The binder covers a largely helical surface of an EF-hand domain-containing protein from Mesangiospermae, together with adjoining loops and a short strand. Methionines and other nonpolar side chains make up much of this surface, interspersed with acidic residues and glutamines. The binder is a 63-residue minibinder with two helices. All structures and binding outcomes described here are computed, not measured.

Target sequence: MSVEILDGATIVNFLEDEEAFNASICDRFAHLDSNNDGKLSYEEMLKELQGLRVMETHFGVDVETDPDELVQVYDSLFVQFDHDLNGTVDLEEFKAETKQMMLAMASGMGFLPVQMVLEEDSFLKKAVEWESAKLVASYSSYPN

Starting binder sequence: SPVERVDKAEELVMKIIKKKGEKRIEKILKEGSIEELIFFLNFLRAYVGAFKAIFDYLRKRYQ

A model of the two together, with the target as the first chain:
């Protein structure tokens, strides 16, 4: 986990970089696709909501989040959804749904910078890292 | 129904956020600074807003 500063623009700008977003999507999909069949089960897709758990960050760096409460929230979301759906999610559907959830987060967060605790394997951490790398690249560009 | 399940999940999340937010605010008021309080209130606004938007998306997606 790391403490980062971001806003909705960080998220939107990352999503607009199709190459970077696609790379993050492919890495995450491969991690979630435990049986390597090119599809995610409905339950694996709901676990991706837990992969966006950066929105459930610890309240400040000196206030620990109770792991049992986090599990209870995720279990409630999982249990609340209809388990008799037998659909699966392929890579393109996973990308489309993840993008829509991240756009929703960006809209809800707004554009005032906010300090958050981010998981290292989260899409929000990837967006922050992308933003930092883009800034560094802009300084390394010099004309002759 | 899927919508009712999303509504119940949102209710649980908002109760947890409220409980933790109040606890954190009490600590800041006793031991912290006005600057720390402003940062935390901004975080809480963004956090609640993001979850509301996610639950709105889920209601539309799973209807």

Each variant is made from, and compared with, the current lead, initially the starting design. Mutations are always in the binder.

Variant 1 changes Gly21 to Ala in helix 1 and Phe51 to Trp in helix 2, and is predicted to be beneficial. Ala21, like the glycine, only grazes target Phe59, while Trp51 keeps the packing against target Met55. Binder Tyr62 loses contact with target Phe81. Alanine may steady the helix and the larger ring may bury more surface, but their effects cannot be separated. Both mutations are carried forward.

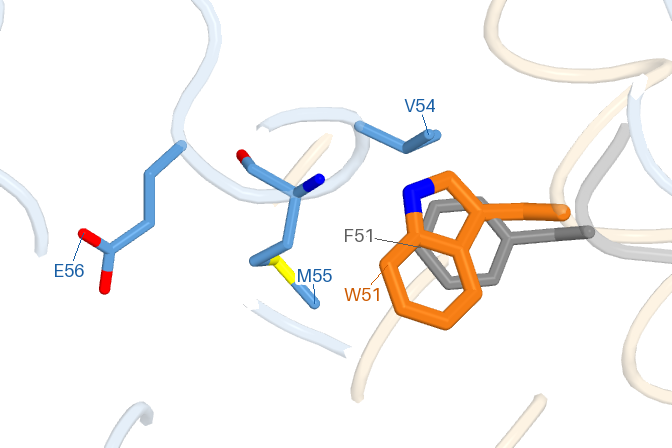
Phe51 to Trp, with the old side chain in gray, the new one in orange, and target Val54, Met55 and Glu56 in blue. The close-ups each come from a single predicted structure, whose polar contacts are dashed; the text goes by what most predictions agree on, which may be fewer bonds.

Variant 2, Tyr47 to Leu with Trp51 to Phe, is predicted to be neutral. In helix 2, Leu47 gives up the tyrosine's packing and backbone hydrogen bond with target Met55, but rests against target Val54 and Phe59. Phe51 meets target Gly51, Leu52 and Met55, so new packing may offset the losses. The current lead stands.

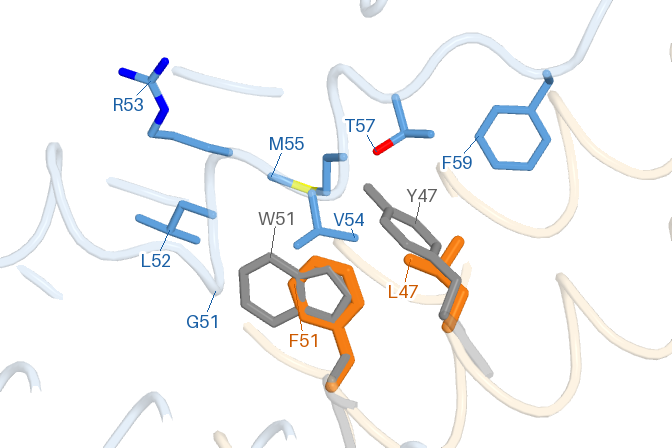
Tyr47 to Leu and Trp51 to Phe, with target Leu52, Val54, Met55 and Phe59.

In variant 3, Arg45 to Asp and Trp51 to Val are together predicted to be deleterious. Arg45 hydrogen-bonds to the backbone of target Met109 and lies against target Leu112, and Trp51 touches target Met55. Neither shorter replacement holds a stable contact, and binder Asn42 loses its hydrogen bond to the backbone of target Pro113. Either mutation could be responsible, and neither is kept.

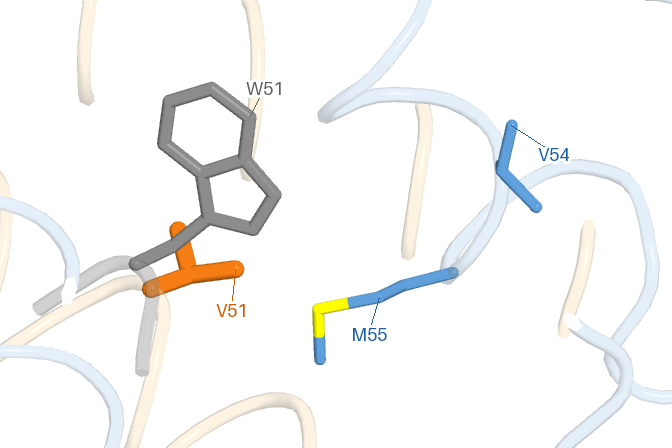
Trp51 to Val, beside target Val54 and Met55.

Variant 4 carries Tyr62 to Asn alone, with a predicted beneficial effect. Near the end of helix 2, a hydrogen bond to the backbone of target Gln80 gives way to one with its side chain. A small amide may suit this polar partner, although contacts also shift elsewhere: binder Lys19 bonds to the backbone of target Glu64, and binder Trp51 draws away from target Met55. This variant becomes the current lead.

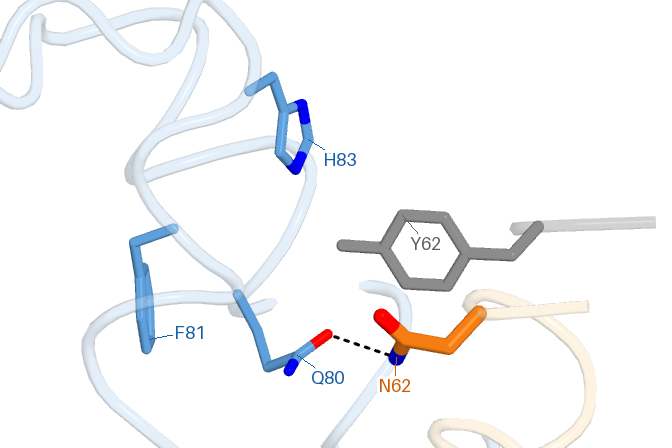
Tyr62 to Asn, with target Gln80, Phe81 and His83.

Lys23 to Glu and Tyr47 to Leu, in variant 5, are predicted to make no appreciable difference. Glu23 in helix 1 keeps the lysine's contact with target Val63 but not with Val61. Leu47 still meets target Phe59 and adds Met55, again suggesting that an aliphatic side chain can serve here. Neither mutation is retained.

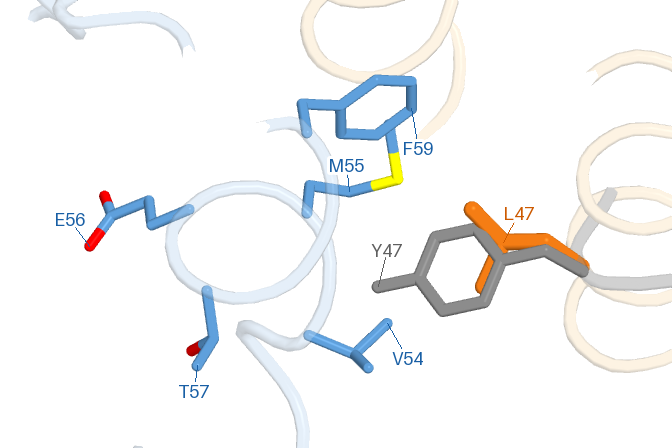
Tyr47 to Leu, near target Met55, Glu56 and Phe59.

Variant 6, Lys15 to Arg in helix 1, is predicted to be neutral. The lysine's packing against target Glu69 is lost, but the salt bridge persists, as expected when the positive charge is conserved. The current lead keeps Lys15.

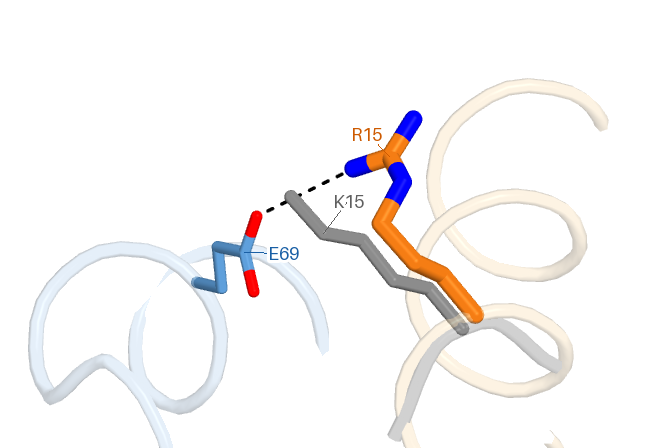
Lys15 to Arg, opposite target Glu69.

For variant 7, Ala50 to Ser with Asn62 to Asp, the predicted effect is deleterious. Ser50, midway along helix 2, stays against target Met105 and adds a hydrogen bond to its backbone, whereas Asp62 loses the hydrogen bond to target Gln80. Burying a hydroxyl beside methionine may be costly, as may placing a carboxylate near an acidic target. Both mutations are dropped.

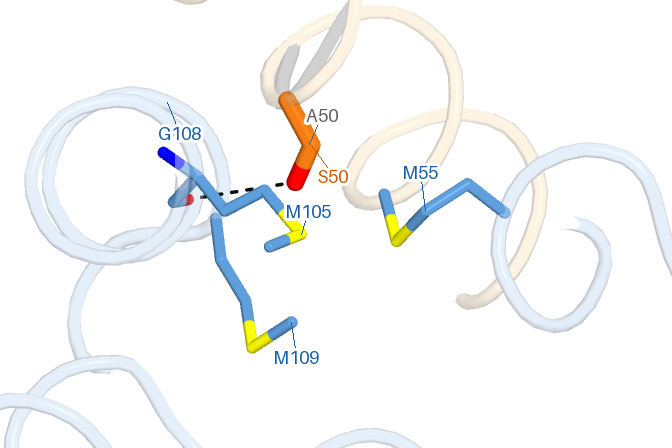
Ala50 to Ser, among target Met55, Met105, Gly108 and Met109.

Variant 8 combines Phe43 to Ile and Gly49 to Ser, both in helix 2, and is predicted to be deleterious. Phe43 spans target Phe59 and the strand residue Met116, but isoleucine reaches only Phe59. Ser49 presses on target Gly108, which the glycine merely brushes, and binder Ala46 loses target Met109. Reduced reach at position 43 or crowding at 49 could account for the result. The current lead is unchanged.

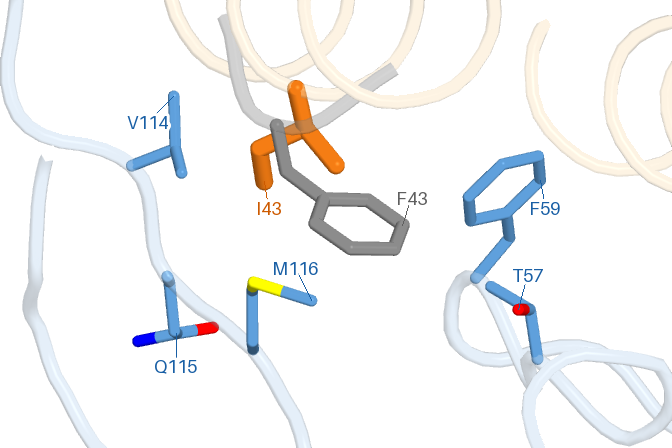
Phe43 to Ile, with target Phe59, Val114 and Met116.

Val6 to Leu and Arg61 to Glu give variant 9 a neutral prediction. Position 6, early in helix 1, makes only glancing contact either way. Glu61 forfeits the arginine's hydrogen bonds to target Gln80 and His83, and replaces a salt bridge to target Glu97 with a pairing of like charges. The contacts do not explain why this is tolerated. The variant is set aside.

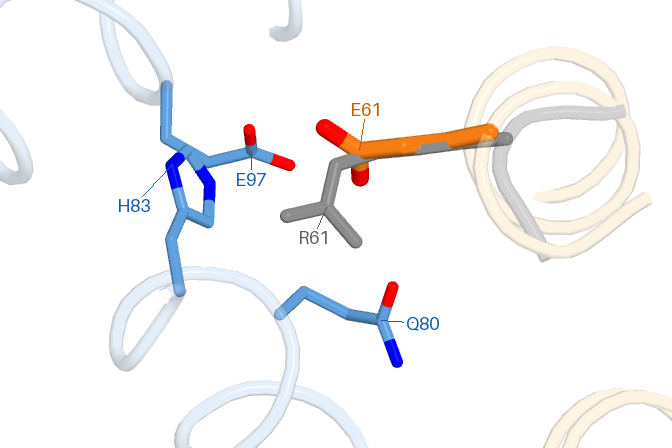
Arg61 to Glu, with target Gln80, His83 and Glu97.

Variant 10, Leu12 to Lys with Trp51 to Phe, is predicted to be deleterious. Leu12 in helix 1 nestles against target Glu69, Gln72 and Val73, whereas lysine only skims Ser76, and binder Lys15 loses its salt bridge. Position 51 touches the target lightly before and after. Lost nonpolar packing at position 12 is the likelier cause, though it is not tested alone. Neither mutation goes forward.

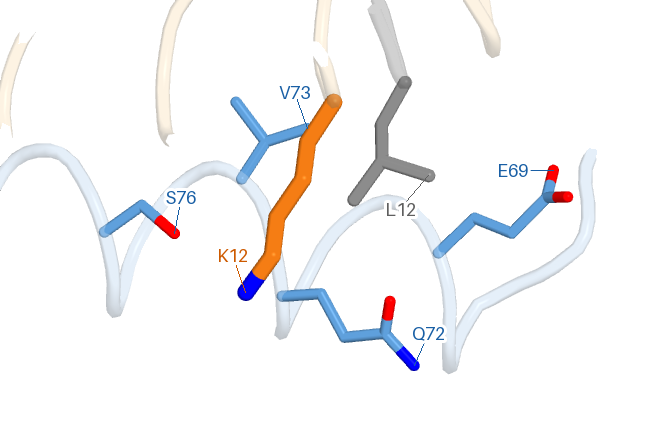
Leu12 to Lys, facing target Glu69, Gln72, Val73 and Ser76.

In variant 11, Lys8 to Arg and Ala50 to Tyr are predicted to be strongly deleterious. Position 8 in helix 1 remains at the fringe of target Gln72. Tyr50 contacts target Met109 as well as Met105, while binder Ala46 loses its own contact with Met109. A plausible reading is that the ring is too bulky for the space alanine occupies and disturbs the seating of helix 2. The pair is discarded.

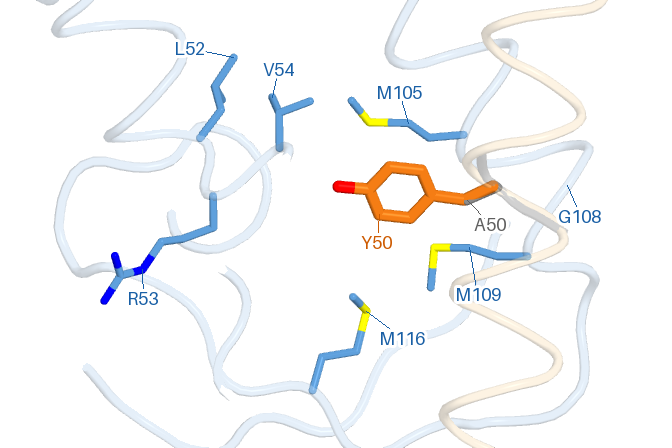
Ala50 to Tyr, with target Leu52, Met105, Gly108 and Met109.

Variant 12 changes Arg45 to Tyr and Gly49 to Asn, with no clear predicted effect. Asn49 lies more closely against target Gly108 than glycine does. Tyr45 has no lasting contact, and the binder's hydrogen bonds to the backbones of target Met109 and Pro113 disappear. Their loss alone is therefore unlikely to explain variant 3. The current lead stays.

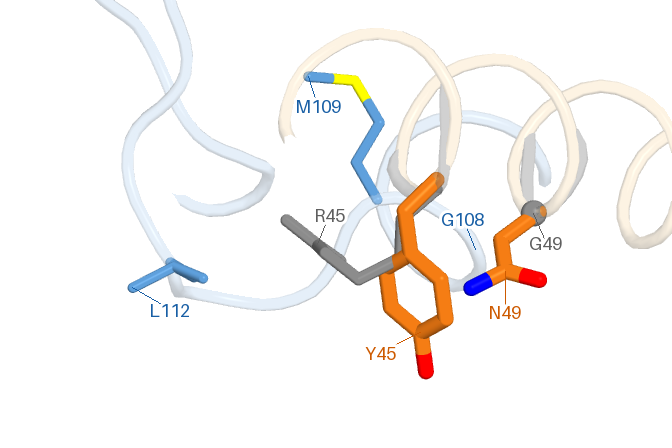
Arg45 to Tyr and Gly49 to Asn, beside target Gly108, Met109 and Leu112.

Variant 13, Leu58 to Met with Asn62 to Tyr, is predicted to be beneficial. Late in helix 2, Leu58 touches only target Gln80, while methionine also reaches Ser76, Leu77 and Met101. Tyr62 loses the hydrogen bond to Gln80 and just grazes target Val79. With tyrosine restored, this design differs from the lower-ranked variant 1 only at position 58. That points to methionine, whose long, flexible chain probably fits better between the target helices. It becomes the current lead, with both mutations.

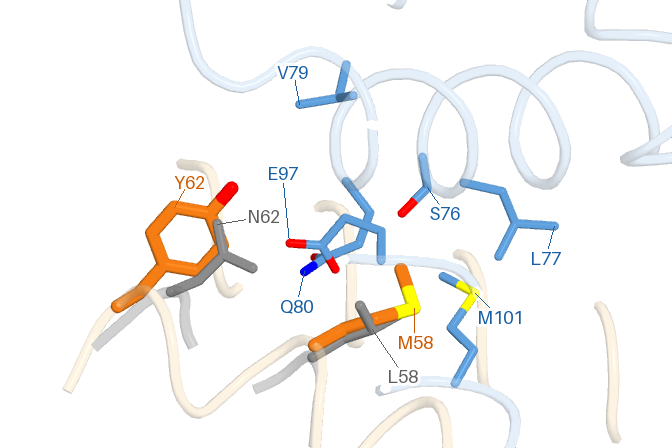
Leu58 to Met and Asn62 to Tyr, with target Ser76, Leu77, Val79, Gln80 and Met101.

Phe39 to Ser and Arg45 to Ser, both in helix 2, are predicted to be neutral in variant 14. Ser39 hydrogen-bonds to target Gln115, which the phenylalanine hardly reaches. Ser45 loses the arginine's contacts with target Met109 and Leu112, which again appear dispensable. Neither serine is adopted.

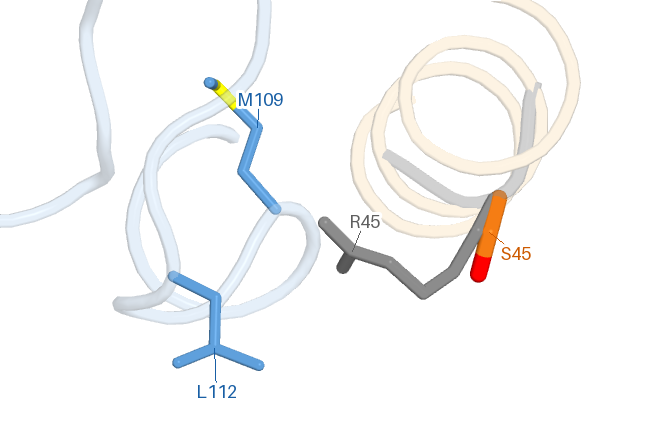
Arg45 to Ser, near target Met109 and Leu112.

Variant 15, Phe43 to Leu, leaves predicted binding essentially unchanged and is not kept. Leucine loses target Met55 and His58 but still links Phe59 to Val114 and Met116. Keeping this bridge to the target strand may distinguish it from the isoleucine of variant 8, although that variant carries a second mutation.

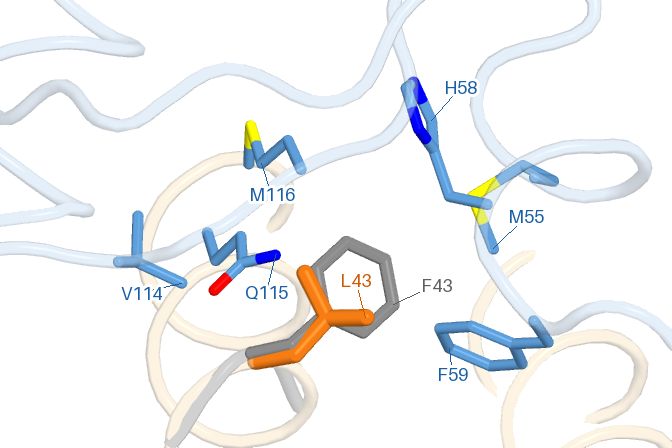
Phe43 to Leu, among target Met55, His58, Phe59, Val114 and Met116.

Variant 16 pairs Asn42 to Phe with Arg61 to Ser and is predicted to be neutral. Phe42 cannot form the asparagine's hydrogen bond to the backbone of target Pro113 and only brushes Val114. Ser61 bonds to target Gln80 but gives up Val79, His83 and Glu97. These polar contacts may contribute little because water competes for them. The current lead is retained.

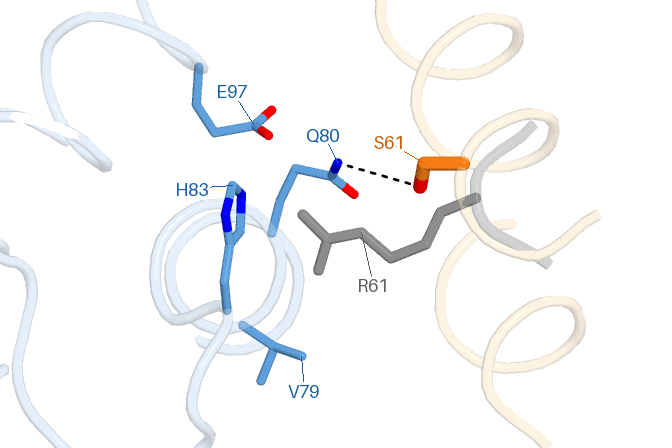
Arg61 to Ser, with target Val79, Gln80, His83 and Glu97.

The best design overall is variant 13, which differs from the start by Gly21 to Ala, Phe51 to Trp and Leu58 to Met. It is predicted to bind far better than the starting design, and its interface is modelled with confidence.

Final binder sequence: SPVERVDKAEELVMKIIKKKAEKRIEKILKEGSIEELIFFLNFLRAYVGAWKAIFDYMRKRYQ

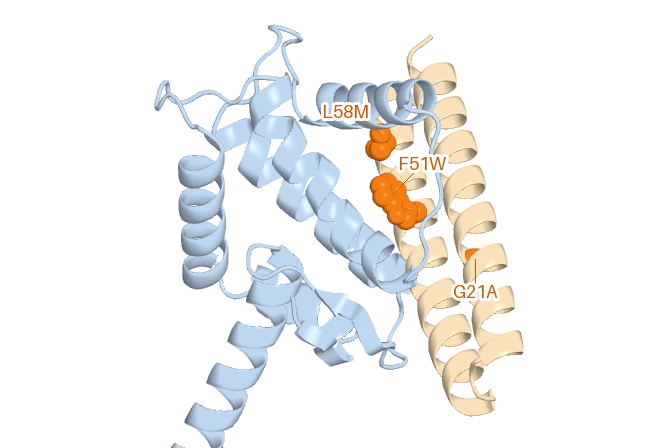
The whole final complex, with the target in pale blue, the binder in pale orange, and side chains that differ from the start as orange spheres.

Against this target, the predictions favor nonpolar side chains sized to their sites. The clearest case is binder Met58, reaching target Leu77 and Met101. Paired mutations more tentatively support a small Ala50 against target Met105, Leu12 against target Val73, and an aromatic residue at 51 near target Leu52, with Trp51 and Ala21 favored as a pair. Binder position 43 accepts Phe or Leu bridging target Phe59 and Met116, and position 47 appears to accept Tyr or Leu against Phe59.

Polar binder positions are more forgiving. Lys or Arg at 15 pairs with target Glu69, Asn is preferred to Tyr at 62 when 58 is leucine, and the hydrogen bonds from 42, 45 and 61 can be lost at little predicted cost. The predictions weigh most heavily against the variant with a bulky ring at 50. They also disfavor the combinations containing Ser50 and Asp62, Lys12 and Phe51, Ile43 and Ser49, or Asp45 and Val51, without establishing which member of each pair is responsible.